# Design review: a minibinder against a PD(D/E)XK endonuclease domain

The target was a PD(D/E)XK endonuclease domain-containing protein from a Flavobacteriaceae bacterium.

Target sequence: MNESQLGAWGEHLVIAELLQRGFCVNVPVVDVSGYDVLITTETSTHWRLQIKTCRQPAQKQHTIGYRFNARSKRGSDFYILCCLFHRSFYIIPTCDMPVAVTLSGDGSGNSKLEKYFQAFHLLSNESSNKVQDAGIKVHAP

Starting binder sequence: NLLQEFYSMLYSHFDEIGKDIDNEEIFSRKIKLVSAFIKILISLQKIKNPEDKERKMREGFEEVRRLIAAQ

Structure prediction before any mutation:
């Protein structure tokens, strides 16, 4: 299997997921660097998405899981990591995306990034990428 | 509803695509079919009129059914 075909499979699957969830999806006509897909939220925010695809879990040293590599952090707002065998996704703000990560594909792994399992809600809420404002919650409006 | 059936068919095809990932010719053909689903869905999101959207959805569904049958 060629890497271009794997990427096409993952990209189409991610687009289908985004459409089903109600996002307005645009695919660039010309391949500009830094992202694969542009979405528009209900609040008219535009998010640039970089898609990375891994076919299935693999054993690597003492961990088993989907391995993803991210060499450039420019030009995108989020990475969407597609775990094809599980048909699951991680939605990770680009600023939190490491150069390499191994993920379980079902949210059960030990990585701190497992918290981004199926985190599509981050794409719908502009403030969800920021530290939760817990201090303000203890005071009445 | 027809949109839910459309997505059900699309995801069913994603399941089948994984079975042929090592056969480049079959995989390429199935990716083109999935691409046709996606193009229809993208065009539908831009239609505001409910009656036009329903009509285009039915046309898209029939087009995809013909493509599936030709496989």
């Amino acid at each position: 299997m060629n890497e271009s075909q794997l990427g096409a499979w993952g990209e189409h699957l991610v687009i289908a997921e985004l459409l089903q969830r109600g996002f307005c999806v645009n695919v660039p006509v010309v391949d500009v660097s830094g992202y694969d897909v542009l979405i528009t939220t209900e609040t008219s925010t535009h998010w640039r998405l970089q898609i990375k695809t891994c076919r299935q879990p693999a054993q690597k040293q003492h961990t088993i899981g989907y391995r993803f590599n991210a060499r450039s952090k420019r030009g995108s707002d989020f990475y969407i990591l597609c775990c094809l065998f599980h048909r699951s996704f991680y939605i990770i703000p680009t600023c939190d995306m490491p150069v390499a990560v191994t993920l379980s594909g079902d949210g059960s792994g030990n990585s701190k990034l497992e918290k981004y399992f199926q985190a599509f809600h981050l794409l719908s809420n502009e403030s969800s990428n920021k530290v939760q404002d817990a201090g303000i919650k203890v005071h009445a409006p | 509803n027809l949109l839910q059936e459309f997505y059900s068919m699309l995801y069913s095809h994603f399941d089948e695509i994984g079975k042929d990932i090592d056969n480049e010719e079959i995989f390429s053909r199935k990716i083109k079919l999935v691409s046709a689903f996606i193009k229809i869905l993208i065009s539908l999101q831009k239609i505001k009129n409910p009656e036009d959207k329903e009509r285009k959805m039915r046309e898209g569904f029939e087009e995809v059914r013909r493509l599936i049958a030709a496989q």

All structures and binding outcomes here were predicted by computation, not measured in experiments.

## Trial 1: Y11->E + I31->V

In the starting binder, the first parent, Y11 on helix 1 lay against target L13 and Q20 and hydrogen-bonded to E17 and Q20. Binder I31, on helix 2, touched target W9. The variant's predicted binding was far weaker than the parent's.

E11 only grazed target R87, while V31 still met W9. Losing the tyrosine's ring and hydrogen bonds was the likelier cause, although the changes were not separated.

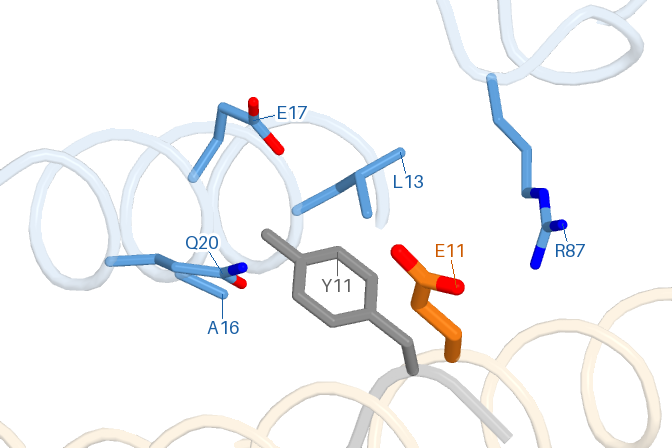
Y11->E near target L13, E17, Q20 and R87, with the old side chain gray, the new one orange and target residues blue. Only one of the repeated predictions is pictured each time, with dashes for its possible hydrogen bonds; the text counts only contacts that most of the models share.

## Trial 2: F27->L

Binder F27, on helix 2, rested against target Q5 and W9. Leucine was predicted to be about neutral for binding, and the parent was kept. L27 touched target M1 and Q5 and left W9, suggesting that an aromatic ring was dispensable here.

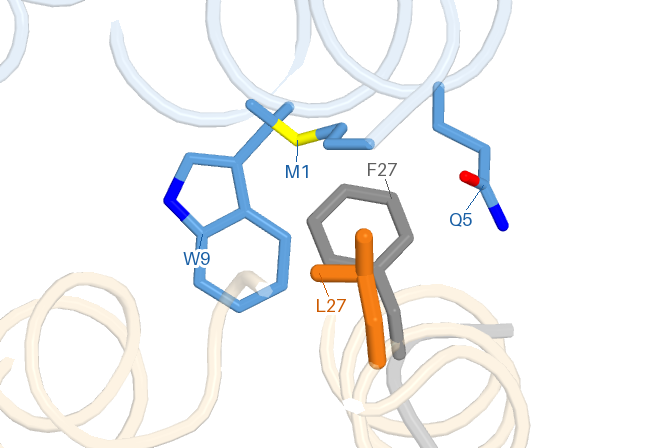
F27->L beside target M1, Q5 and W9.

## Trial 3: I21->Y + Q45->W

Binder loop residue I21 touched target M1, W9 and R55. Q45, on binder helix 2, met target C24 and hydrogen-bonded to the V25 backbone. Under these changes, modelled affinity went down.

Y21 kept M1 and R55 but lost W9, and W45 lay across target G22, F23 and C24 without the backbone bond. Either loss could have outweighed what the larger rings added.

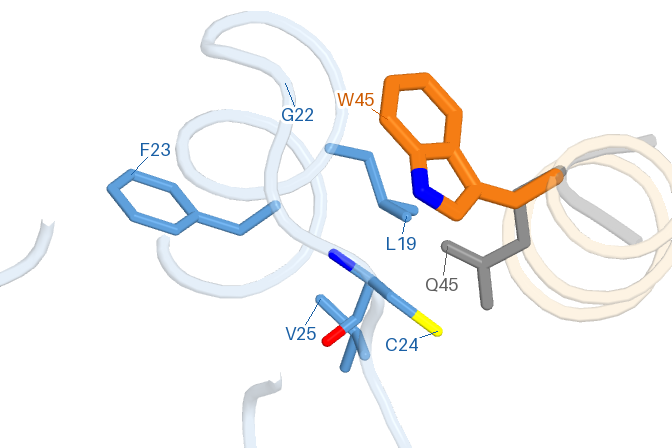
Q45->W beside target G22, F23, C24 and V25.

## Trial 4: Y11->W + Q45->L

Binder Y11 hydrogen-bonded to target E17 and Q20, and binder Q45 to the target's V25 backbone. Computed binding for this variant was much weaker than for the parent.

W11 covered target L13, A16, E17, Q20 and R87 and still bonded to Q20, but not to E17. L45 touched target L19. Hydrophobic contact apparently did not replace the lost hydrogen bonds, though neither change could be blamed alone.

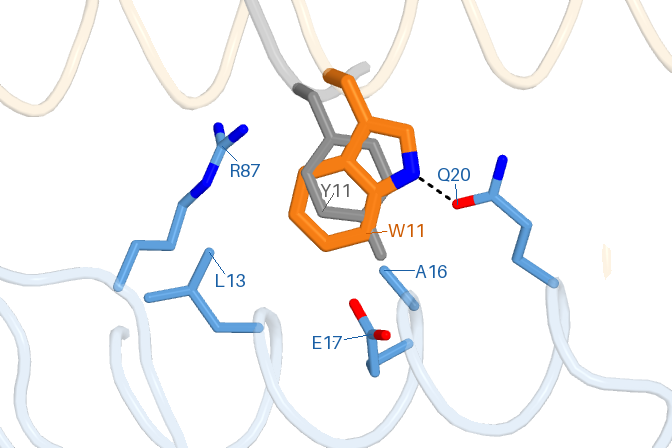
Y11->W among target L13, A16, E17, Q20 and R87.

## Trial 5: D15->Q + I31->V

Binder D15, on helix 1, formed a salt bridge with target R87, and binder I31 leaned on target W9. Together, the changes were predicted to be strongly detrimental to binding.

Q15 hardly reached R87, and V31 only brushed target H12. Removing the charge and shortening the hydrophobic side chain may both have contributed.

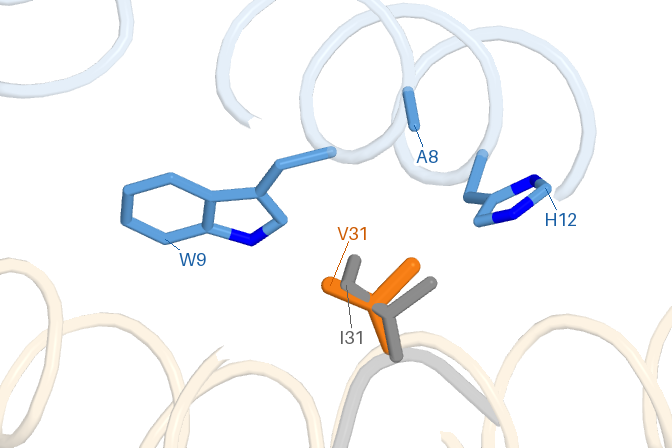
I31->V near target A8, W9 and H12.

## Trial 6: I31->S

This trial changed only binder I31, which touched target W9. With serine, expected affinity fell. S31 made just glancing contact with target W9 and H12, probably because a small polar side chain offered little surface for their rings to pack against.

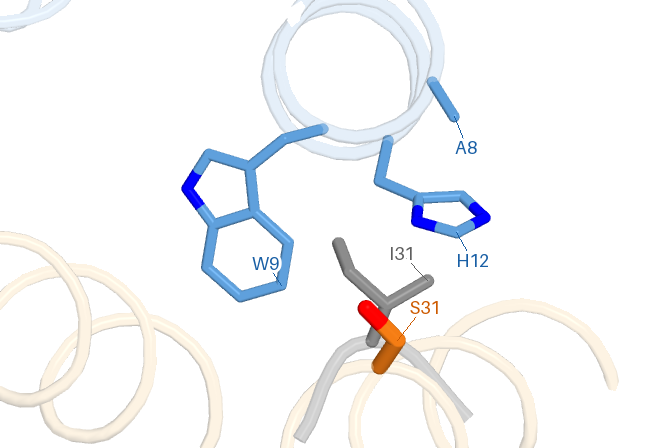
I31->S near target A8, W9 and H12.

## Trial 7: D15->E

Binder D15, the salt-bridge partner of target R87, was lengthened by one methylene. The variant was predicted to bind more weakly than the parent.

E15 kept the negative charge but scarcely contacted R87. The bridge therefore seemed to depend on side-chain length and direction as well as charge.

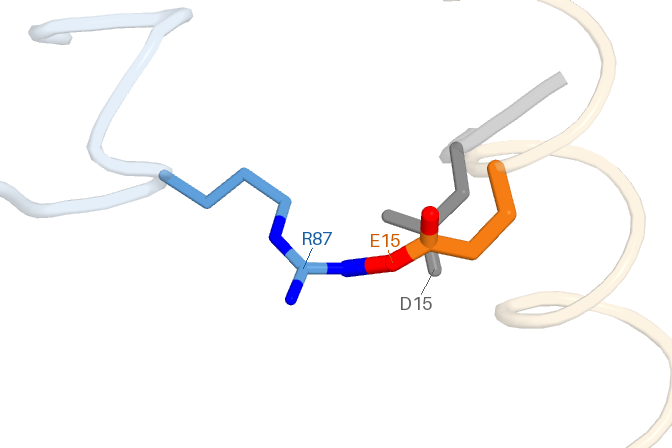
D15->E beside target R87.

## Trial 8: F27->I

Binder F27 lay against target Q5 and W9. Isoleucine was predicted to benefit binding, and this variant became the parent.

I27 touched target M1 and Q5. Binder I31 also reached Q5, and the backbone of binder E24 hydrogen-bonded to it, while binder I21 left target M1 and W9. Leucine at position 27 had touched the same residues without a gain, so the benefit may have come from how the beta-branched side chain let its neighbors settle around Q5.

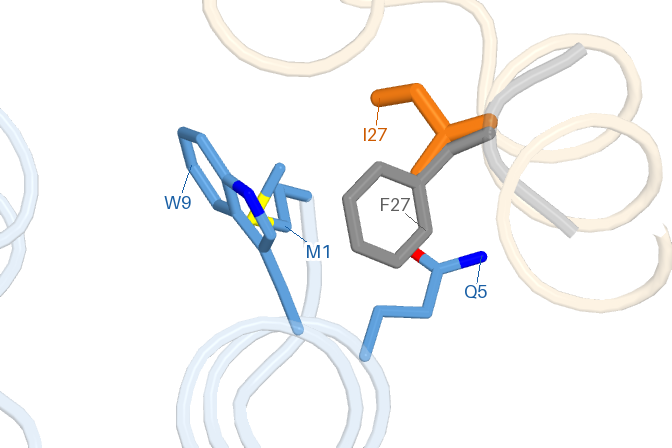
F27->I beside target M1, Q5 and W9.

## Trial 9: L10->T + D15->P

On binder helix 1, L10 lightly touched target A16 and D15 paired with target R87. Under these changes, predicted affinity dropped sharply.

T10 had no consistent target contact, and P15 lay against target W9 with no salt bridge. Proline lacks a backbone NH and may also have strained the helix, but its share of the loss was not isolated.

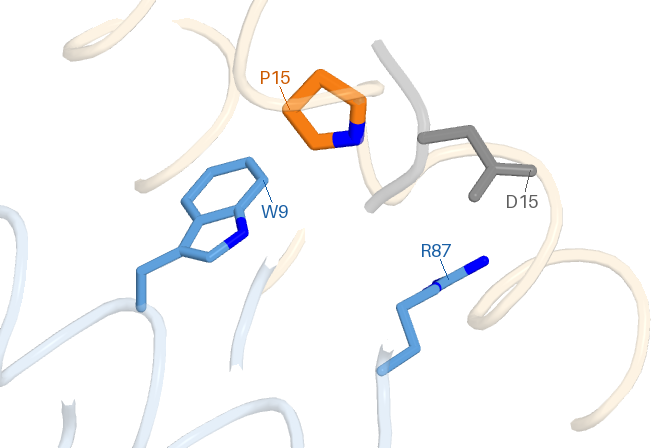
D15->P with target W9 and R87.

## Trial 10: Y7->T

Binder Y7, on helix 1, covered target L19 and Q20 and hydrogen-bonded to the Q20 backbone. Modelled binding of the threonine variant was far weaker than that of the parent.

T7 retained only packing against Q20, and binder F14 lost contact with target A16. Threonine was probably too short to span the surface that tyrosine had covered.

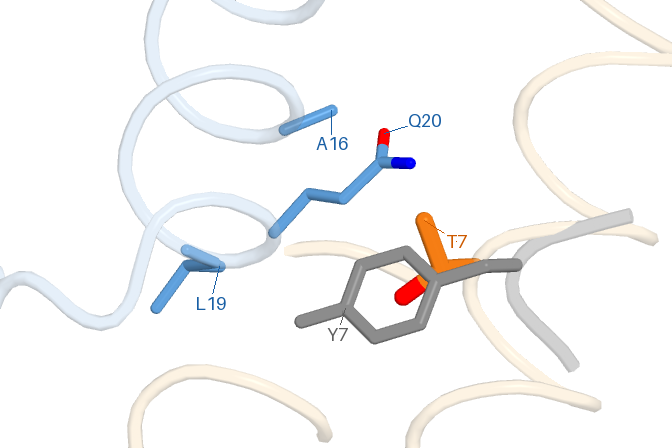
Y7->T near target A16, L19 and Q20.

## Trial 11: I31->Q

In this parent, binder I31 touched target Q5. Glutamine was predicted to be detrimental to binding.

Q31 met target W9, and the binder shifted on the target. Binder Y7 traded its hydrogen bond to the target's Q20 backbone for one to E17, while binder Y11 lost its E17 bond. As with serine, a polar side chain seemed ill suited to this packing position.

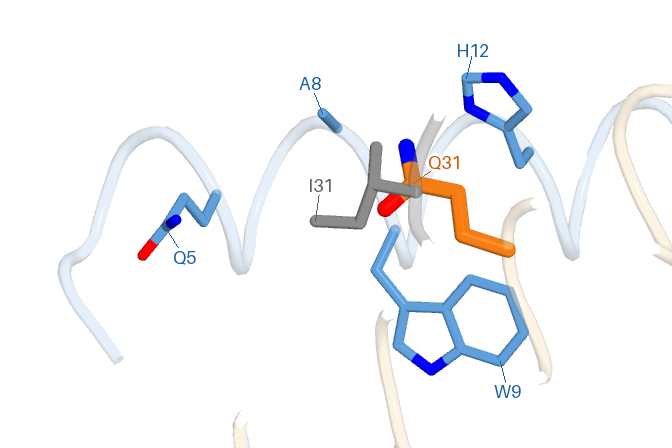
I31->Q among target Q5, A8, W9 and H12.

## Trial 12: E24->H + I38->Y

On binder helix 2, the E24 backbone hydrogen-bonded to target Q5, and I38 nestled against target H12, I15 and A16. With both changed, computed affinity fell steeply.

The binder could not be placed reliably on the target, so its new contacts were unknown. Tyrosine may have been too bulky for the space at position 38, but this remained conjecture, and H24 could have contributed.

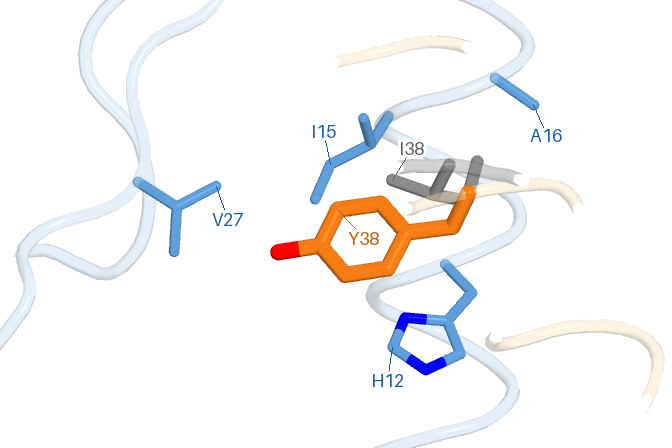
I38->Y near target H12, I15, A16 and V27.

## Trial 13: E24->R

Binder E24 hydrogen-bonded to target Q5 through its backbone. The arginine variant's predicted binding was on par with that of the parent, which was retained. R24 made the same bond, and a contact through the main chain plausibly explained why reversing the charge mattered so little.

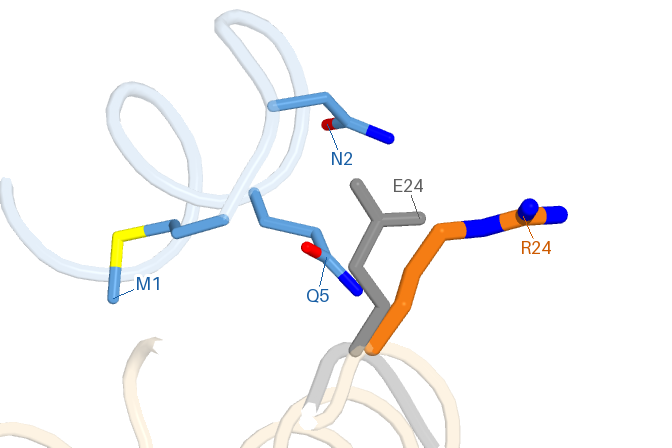
E24->R near target M1, N2 and Q5.

## Trial 14: I17->L + I31->L

Binder I17, on helix 1, touched target W9, and binder I31 touched target Q5. The pair of changes was predicted to improve binding, and both were carried into the new parent.

L17 stayed on W9, while L31 spanned target Q5, A8 and W9. Binder Y7 lost target L19 and its bond to the Q20 backbone, and binder E24 lost its bond to Q5. Fuller hydrophobic packing around W9 may have outweighed these losses, although neither leucine was tested alone.

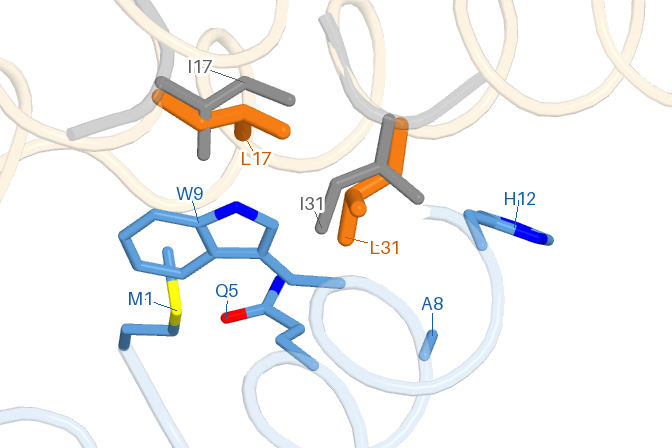
I17->L + I31->L around target Q5, A8, W9 and H12.

## Trial 15: Y11->F

Binder Y11 sat against target L13, A16, Q20 and R87 and hydrogen-bonded to E17 and Q20. With phenylalanine, modelled affinity went down.

F11 kept the same packing partners but lost the hydrogen bonds. Renewed contacts from binder Y7 to target L19 and Q20 did not compensate, which pointed to the tyrosine hydroxyl at position 11 as a contributor in its own right.

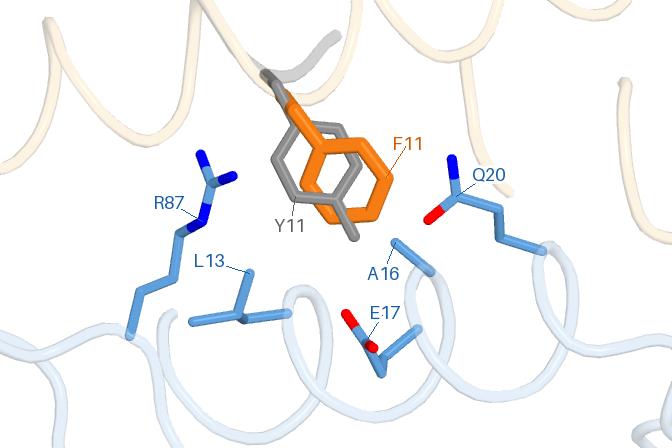
Y11->F among target L13, A16, E17, Q20 and R87.

## Trial 16: I38->L

Binder I38 contacted target H12, I15 and A16. The change was predicted to be roughly neutral for binding and was not carried forward.

L38 met the same residues, while contacts from binder Y7 and Y11 rearranged. This patch appeared to accept either branching pattern in an aliphatic side chain of this size.

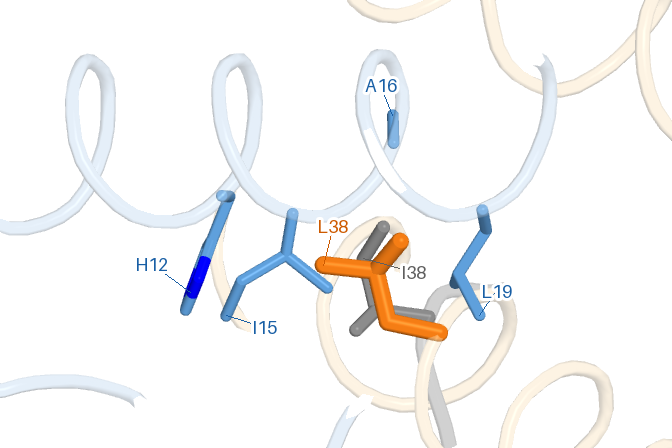
I38->L beside target H12, I15, A16 and L19.

## Trial 17: I27->R

Binder I27 rested on target M1 and Q5. Under this change, expected affinity declined.

R27 still touched M1 and hydrogen-bonded to Q5, as binder E24 now did too. The contacts did not readily explain the decline. One possibility was that restraining and desolvating a long, charged side chain cost more than the new bonds returned.

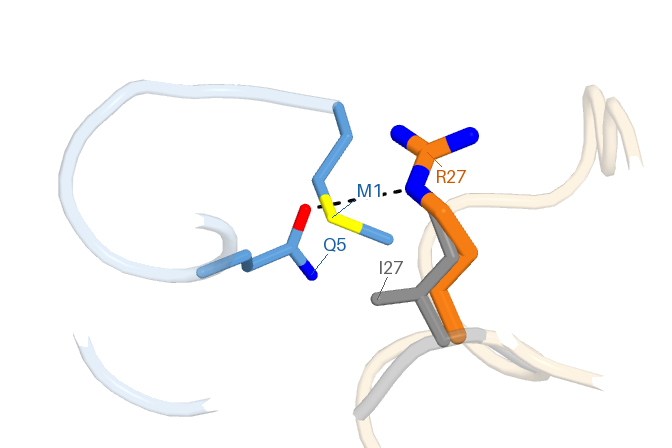
I27->R beside target M1 and Q5.

## Trial 18: L17->Q

Binder L17 lay against target W9. The glutamine variant was predicted to bind far more weakly than the parent.

The binder moved, leaving Q17 in faint contact with target Q56 and F85. Binder F14 lost W9, and binder Y11 lost target A16 and its E17 hydrogen bond, though binder Y7 and L10 gained contacts. A hydrophobic residue at position 17 probably helped hold helix 1 in register.

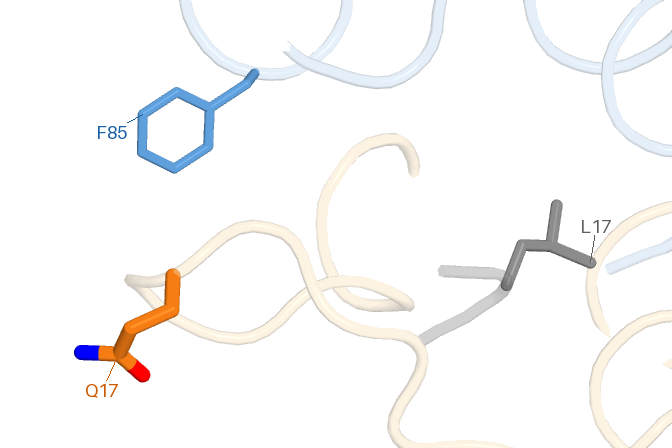
L17->Q near target F85, with the old binder superimposed on the new pose.

## Trial 19: D15->N

Binder D15, paired with target R87, was exchanged for its uncharged counterpart. The change was predicted to hurt binding, and the parent stood.

N15 still reached R87, but with a hydrogen bond in place of the salt bridge. Together with the glutamate trial, this suggested that the site called for both aspartate's charge and its length.

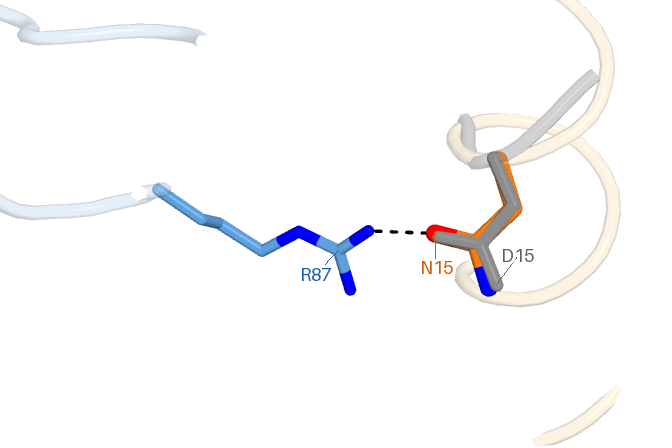
D15->N beside target R87.

## The final design

The best design came from trial 14 and carried I17->L + F27->I + I31->L. It was predicted to bind far better than the starting binder, and its interface was modelled with confidence.

Final binder sequence: NLLQEFYSMLYSHFDELGKDIDNEEIISRKLKLVSAFIKILISLQKIKNPEDKERKMREGFEEVRRLIAAQ

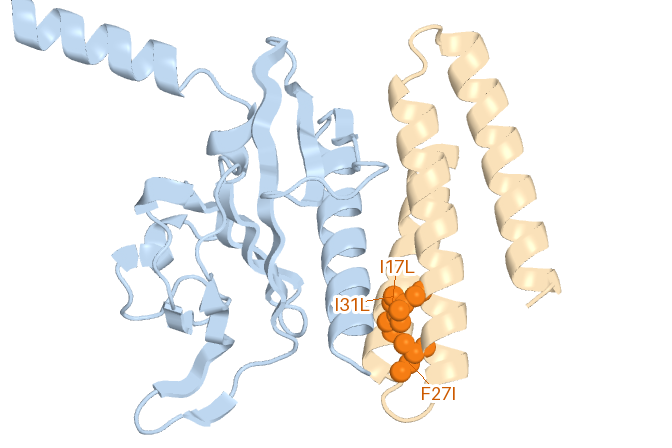
The whole final complex, with the target pale blue, the binder pale orange and side chains that differ from the start as orange spheres.

## What this target wants from a binder

On binder helix 1, the predictions favored tyrosine at position 11, with its ring against target L13 and A16 and hydrogen bonds to E17 and Q20. They also favored aspartate at 15 opposite target R87, tyrosine over threonine at 7 beside target Q20, and an aliphatic residue at 17 against target W9. Binder F14 covered target W9, H12, L13 and A16 but was never varied.

On binder helix 2, they favored medium-sized aliphatic side chains: isoleucine at 27 against target M1 and Q5, leucine at 31 (introduced together with L17) against target Q5, A8 and W9, and isoleucine or leucine at 38 against target H12, I15 and A16. Binder V34 and L41, both untested, touched target H12 and L19 respectively. Binder position 24 accepted either charge.

The predictions argued against replacing binder Y11 or D15, even conservatively, against shortening Y7, and against polar or charged residues at 17, 27 and 31. Larger aromatics at 21, 38 and 45 also fared poorly, but only in paired changes, so the evidence against each was less certain.